Q: What surface does this minibinder cover on its target, a bacterial regulatory protein of the ArsR family?

Target: MGVSKTQLFDQRQNEIAQIARVLAHPARVAILQYISRQDSCICSDLVEETGLAQATISQHLSEIKKVGLLRGNFQGRNLCYCIDTDRWNEIQGLFGSFFTRISSQCC

Starting binder: SDEEIEEELAELIRLFMETFGVEDKEEAEWIVFLLLQYAQHGNPLEEAIELLKGEDLAEDVSRERIKEVYDKMKEFVKKLRQ

Structure prediction before any mutation:
């Protein structure tokens, strides 16, 4: 895009597209669902849960990290992945507002 | 101690940033965290190299230097388990 199609679109439109691009892979959806359903951060690898090679999982985690949804964290002496709760709630609100009720439409 | 672990982790992050030319500390912390997970789960050097290639960090660093850094990460992870 030129001096950027981002200037032709507002910040919210660009953010929705960026997040949707990250979610446009079923492996990343599955990883996010698995992590989000845990009581706490995940301190195990994701190989058994996803059936993917560790390198592939790491690439997906990095893509998810780019939109702010993940943090790496120590819990005691364990290396864990955590959902950034504030960012999760922010994205939930962003998409919830985007998909707000639409009046019945002809055709 | 937890303080010693935190200091050693900070040293690993600084070494990583210097070795791979990463100026963004948050980016370095994330990639170091991923490599520490690899080391914790026993992933071989070849997988660590593939991760670094995916981050565009492997092209200017020799395999031998990558191995030196990854070995330090393996030693760090062993201390976590002891």
């Amino acid at each position: 895009m030129g001096v950027s199609k981002t200037q032709l679109f507002d910040q919210r439109q660009n953010e929705i597209a960026q997040i949707a691009r990250v979610l446009a892979h079923p492996a990343r959806v599955a990883i996010l669902q698995y992590i989000s359903r845990q009581d706490s951060c995940i301190c195990s690898d994701l190989v058994e849960e996803t059936g993917l090679a560790q390198a592939t999982i790491s690439q997906h985690l990095s893509e998810i990290k780019k939109v702010g949804l993940l943090r790496g964290n120590f819990q005691g002496r364990n290396l864990c992945y955590c959902i950034d709760t504030d960012r999760w709630n922010e994205i939930q609100g962003l998409f919830g507002s985007f998909f707000t009720r639409i009046s019945s439409q002809c055709c | 101690s937890d303080e010693e672990i935190e200091e050693e982790l900070a040293e690993l992050i600084r070494l990583f940033m210097e070795t791979f030319g990463v100026e963004d500390k948050e980016e370095a912390e994330w990639i170091v965290f991923l490599l520490l997970q690899y080391a914790q789960h026993g992933n071989p050097l070849e997988e660590a190299i593939e991760l670094l290639k995916g981050e565009d960090l492997a092209e200017d660093v020799s395999r031998e230097r990558i191995k030196e850094v990854y070995d330090k990460m393996k030693e760090f992870v062993k201390k976590l388990r002891q």

A: It covers one face of a helix and the neighbouring strands, mainly using its own second helix. All structures and binding changes here are computed predictions, not measurements. Each trial makes one swap in the parent, the best design so far.

Q: The binder's Leu9, in helix 1, rests against target Phe74. What does isoleucine do there?

A: Predicted affinity is about the same. Isoleucine still meets Phe74, so either branched shape seems to serve.

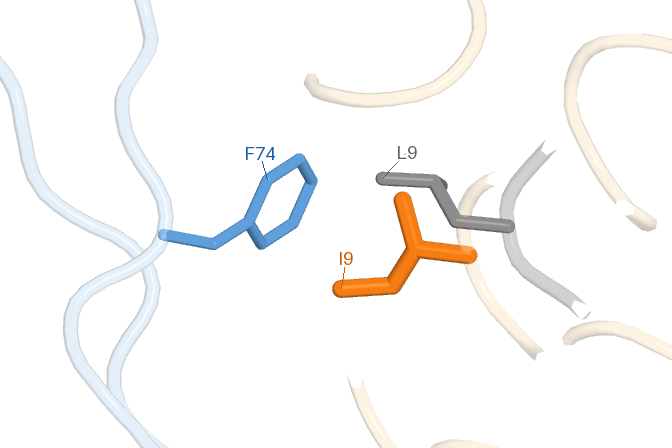
Isoleucine (orange) in place of Leu9 (gray), with target Phe74 (blue). Only one of the repeated predictions is pictured each time, with dashes for its possible hydrogen bonds; only those that persist from model to model count as bonds in the text.

Q: What about lysine in place of Leu36, which grazes target Leu79 from helix 2?

A: That is expected to reduce affinity sharply. No reliable pose emerges; a charge may be unwelcome beside this nonpolar patch.

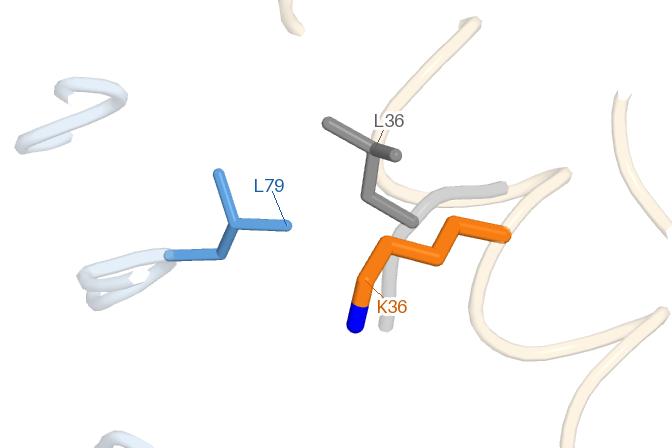
Lysine in place of Leu36, with target Leu79.

Q: On the same helix, Tyr38 touches target Gln54 and hydrogen-bonds to Ser58. What if it becomes serine?

A: Predicted affinity hardly moves. Serine makes no lasting contact, suggesting that the tyrosine's contacts are dispensable.

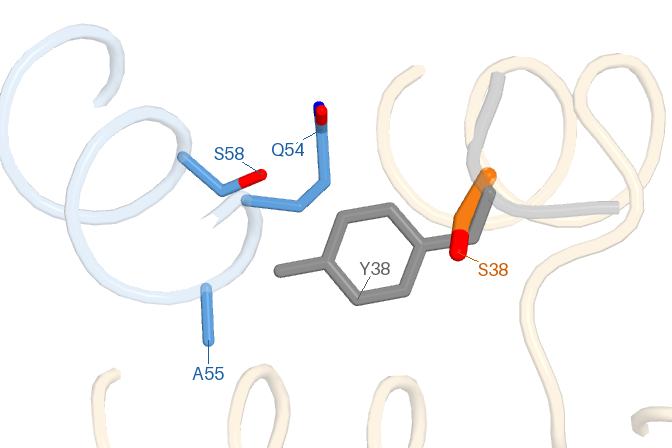
Serine in place of Tyr38, with target Gln54, Ala55 and Ser58.

Q: Phe33, also in helix 2, lies across target Gly72, Asn73, Leu79, Cys80 and Tyr81. How does tyrosine compare?

A: Predicted affinity is lower, and the pose is uncertain. The added hydroxyl may lack a partner against these strands.

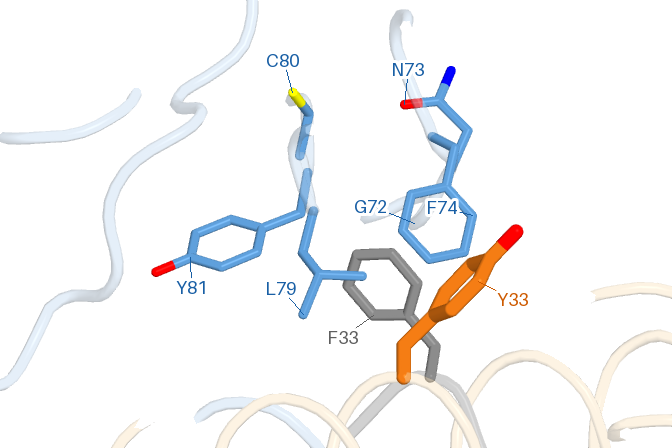
Tyrosine in place of Phe33, with target Gly72 to Phe74 and Leu79 to Tyr81.

Q: And leucine in place of Tyr38, against target Gln54 and Ser58?

A: Little change in affinity is expected. Leucine touches both, plus Ala55, without the hydrogen bond, so this position looks tolerant.

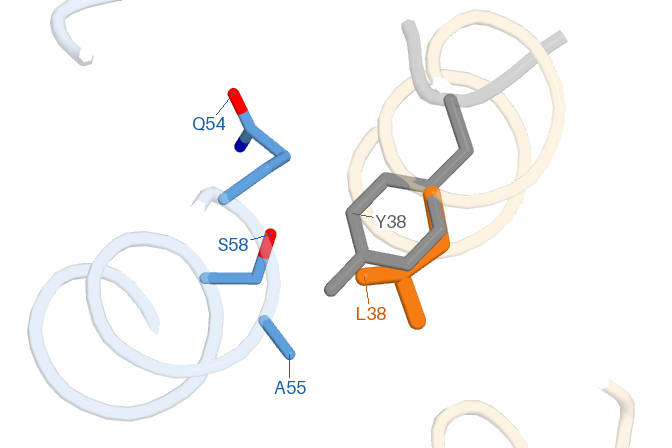
Leucine in place of Tyr38, with target Gln54, Ala55 and Ser58.

Q: Trp30 in helix 2 spans the target's helix at Leu61, Ser62 and Lys65 and its strands at Leu70 to Gly72 and Tyr81. What does aspartate do?

A: It is expected to reduce affinity, and leaves no dependable pose. A small, charged group probably cannot replace the broad ring, which also hydrogen-bonds to Ser62.

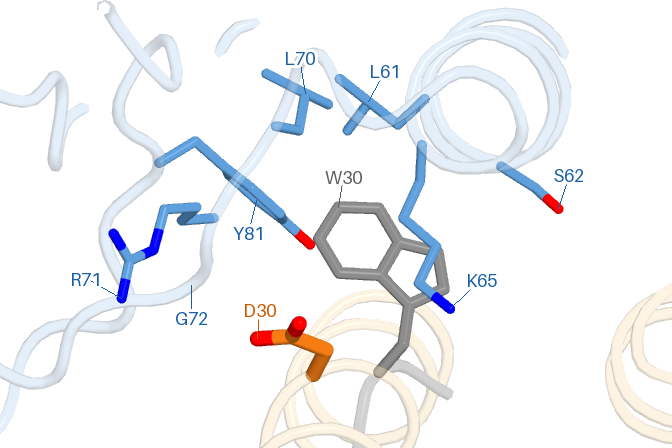
Aspartate in place of Trp30, with target Leu61, Ser62, Lys65 and Tyr81.

Q: What about alanine in place of Leu80, which meets target Phe74, Arg77 and Leu79 from helix 4?

A: Predicted affinity holds steady. That packing goes and a backbone hydrogen bond to Arg77 appears, so bulk seems optional here.

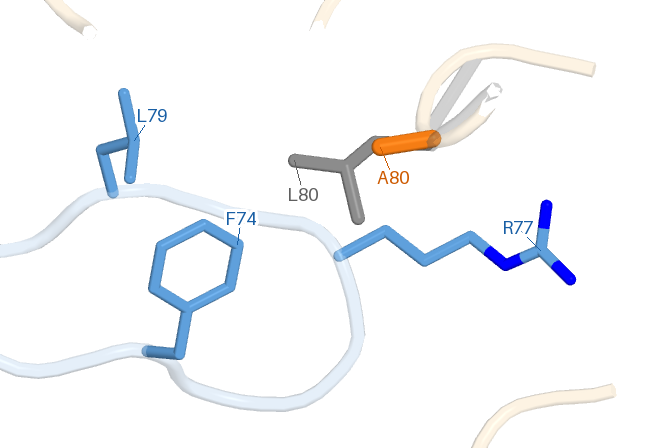
Alanine in place of Leu80, with target Phe74, Arg77 and Leu79.

Q: And lysine in place of Phe33, the ring lying on the target's strands?

A: Predicted affinity falls, so the starting design remains the parent. The binder cannot be placed with confidence; as with tyrosine, a polar tip may be costly to bury.

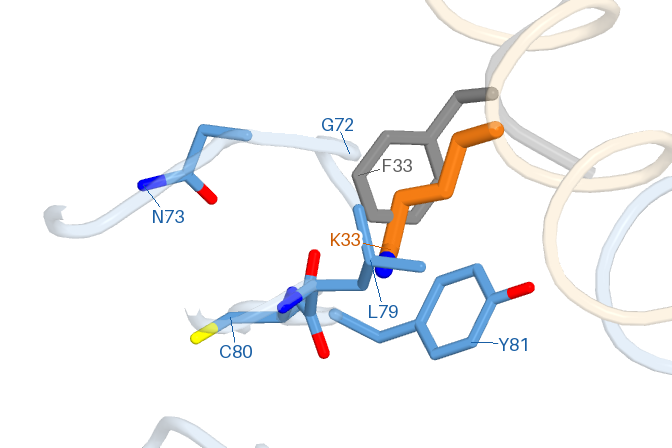
Lysine in place of Phe33, with target Gly72, Asn73 and Leu79 to Tyr81.

Q: Glu55 in helix 3 hydrogen-bonds to target Ser62. What happens with glutamine?

A: The swap is expected to enhance affinity, and this variant becomes the parent. The bond persists, and binder Gln40 now touches target Leu79. Shedding a charge may make this position easier to bury, though the contacts don't settle the reason.

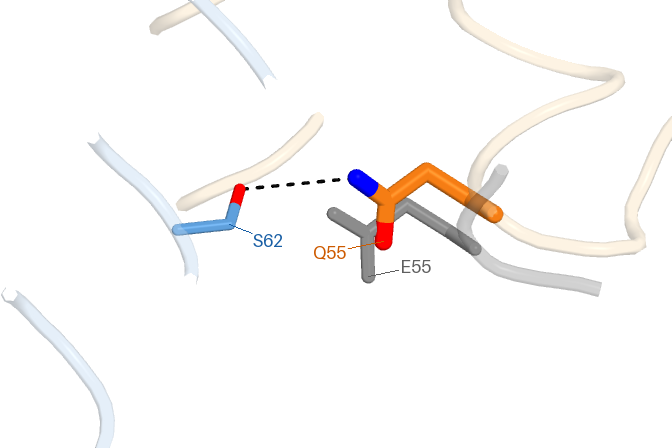
Glutamine in place of Glu55, with target Ser62.

Q: Gln37 in helix 2 touches target Leu79 and Tyr81, hydrogen-bonding to the Leu79 backbone. What if it becomes phenylalanine?

A: Predicted affinity is lower. The binder sits differently, with the ring against target Ile31, Tyr34, Ile42, Ser44 and Leu46, perhaps because it cannot supply that bond.

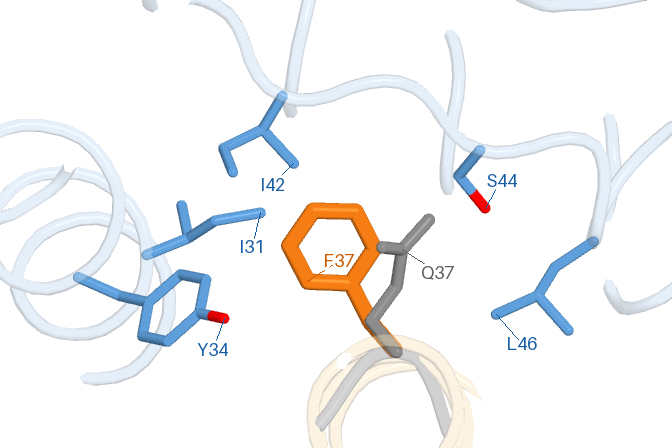
Phenylalanine in place of Gln37, with target Ile31, Tyr34, Ile42, Ser44 and Leu46, the old binder overlaid on the new pose.

Q: How about isoleucine in place of Phe33, whose footprint on the target's strands now includes Phe74?

A: Affinity is expected to stay level, and the parent is kept. Isoleucine retains target Gly72, Asn73 and Tyr81, suggesting that nonpolar character matters more than a ring.

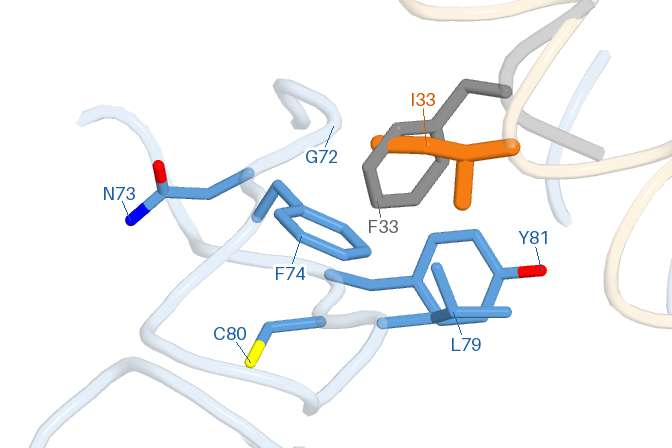
Isoleucine in place of Phe33, with target Gly72 to Phe74 and Leu79 to Tyr81.

Q: And tyrosine in place of Gln37, the partner of target Leu79's backbone?

A: Predicted affinity is far lower, with no trustworthy pose. Tyrosine can hydrogen-bond, but is probably too long to do so here.

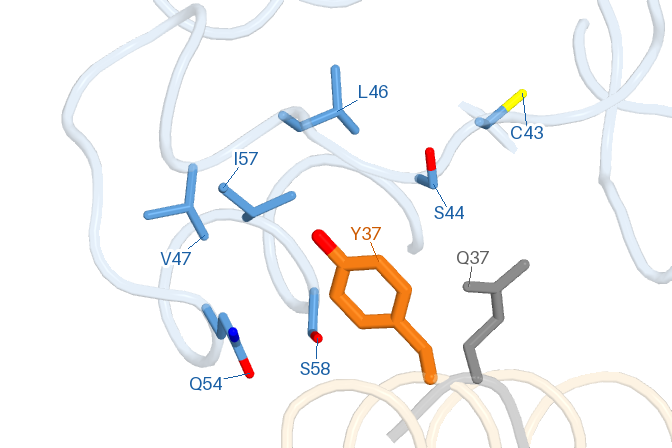
Tyrosine in place of Gln37, with target Cys43, Ser44, Leu46, Gln54 and Ser58.

Q: What about histidine in place of Gln37, at the same site by target Leu79 and Tyr81?

A: Predicted affinity is far higher, making this the parent. Histidine keeps those contacts, touches target Asp45 and adds a hydrogen bond to the Cys43 backbone. Binder Gln40 and His41 also gain bonds to the target backbone, at Leu79 and Cys43 respectively. A compact ring with two nitrogens seems suited to bridging strand and loop.

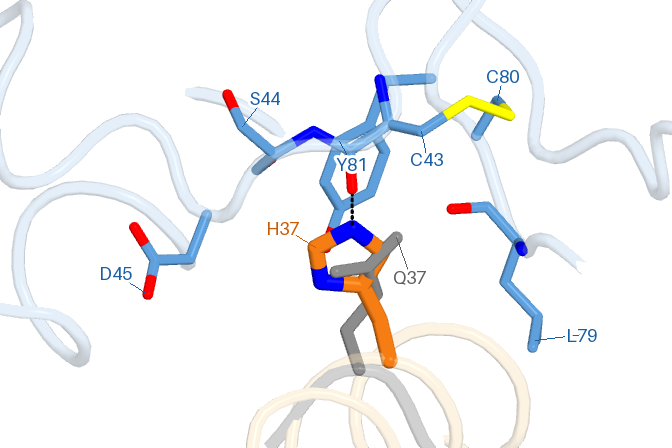
Histidine in place of Gln37, with target Cys43 to Asp45 and Leu79 to Tyr81.

Q: What follows from valine in place of His37, which links target Cys43 and Leu79?

A: A large loss of affinity is expected. The binder shifts, and valine only brushes target Ile42, Ser44 and Leu46, plausibly because its side chain cannot hydrogen-bond.

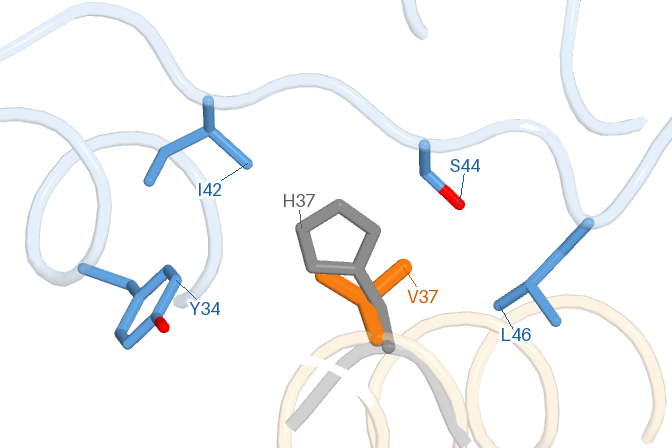
Valine in place of His37, with target Tyr34, Ile42, Ser44 and Leu46, the old binder overlaid on the new pose.

Q: His41, a turn along helix 2, bonds to target Cys43's backbone and touches Ser44. How does lysine fare?

A: It is expected to reduce affinity greatly. Lysine forms a salt bridge with target Asp45 and a hydrogen bond to Gln54, but neither it nor binder His37 holds Cys43. Those backbone bonds appear to matter more than the charge pair.

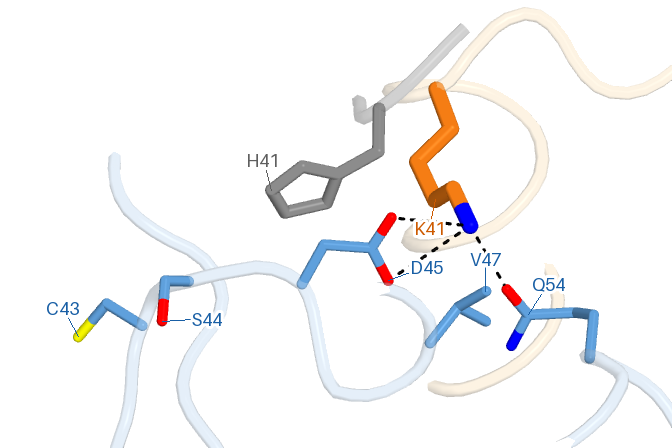
Lysine in place of His41, with target Cys43, Ser44, Asp45 and Gln54.

Q: And aspartate in place of Leu80, which in this parent leans on target Phe74?

A: Predicted affinity drops steeply. Aspartate finds no stable partner, and binder His37 loses its bond to target Cys43. Since alanine is tolerated in an earlier parent, the charge is a likelier cause than lost bulk.

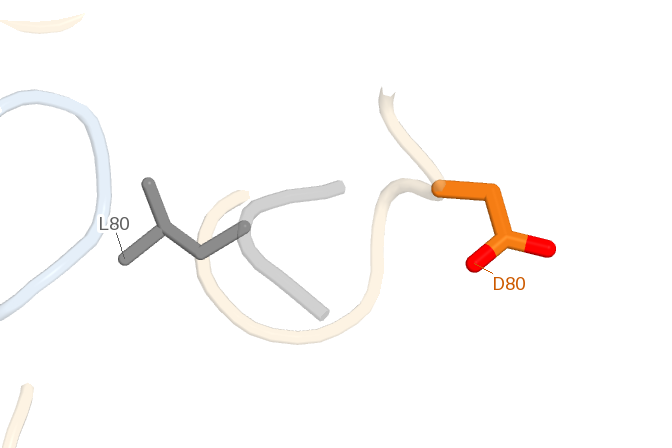
Aspartate in place of Leu80, the old binder overlaid on the new pose, with no target residue near enough to draw.

Q: What about valine in place of Trp30, which still reaches from target Leu61 and Ser62 to Arg71 and Tyr81?

A: Predicted affinity is much lower, and the pose is unresolved. Being nonpolar seems insufficient without tryptophan's reach or hydrogen bond.

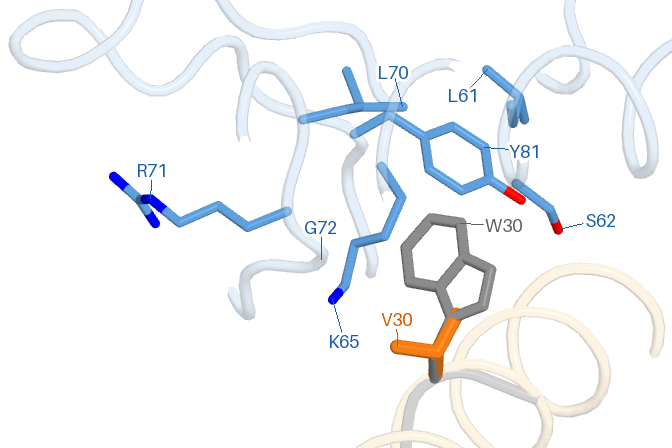
Valine in place of Trp30, overlaid on the parent's pose, with target Leu61, Ser62, Lys65, Arg71 and Tyr81.

Q: Which design comes out best?

A: The one with histidine in place of Gln37 and glutamine in place of Glu55, whose predicted affinity is far above the start's: SDEEIEEELAELIRLFMETFGVEDKEEAEWIVFLLLHYAQHGNPLEEAIELLKGQDLAEDVSRERIKEVYDKMKEFVKKLRQ

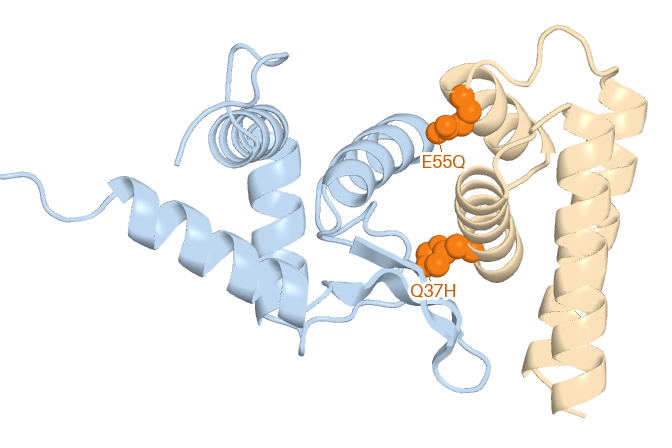
The final complex, with the target pale blue, the binder pale orange and the changed side chains, His37 and Gln55, as orange spheres.

Q: So what does this target want from a binder?

A: The predictions favor an interface carried by helix 2: tryptophan at 30 spanning the target's helix and strands, a nonpolar side chain at 33 on the strands, and histidines at 37 and 41 bonding to the target's backbone. Neutral glutamine is preferred to glutamate at 55, while binder positions 9 and 38 tolerate the swaps tried. They disfavor small residues at 30, polar tips at 33, valine or six-membered rings at 37, lysine at 36 or 41, and aspartate at 80.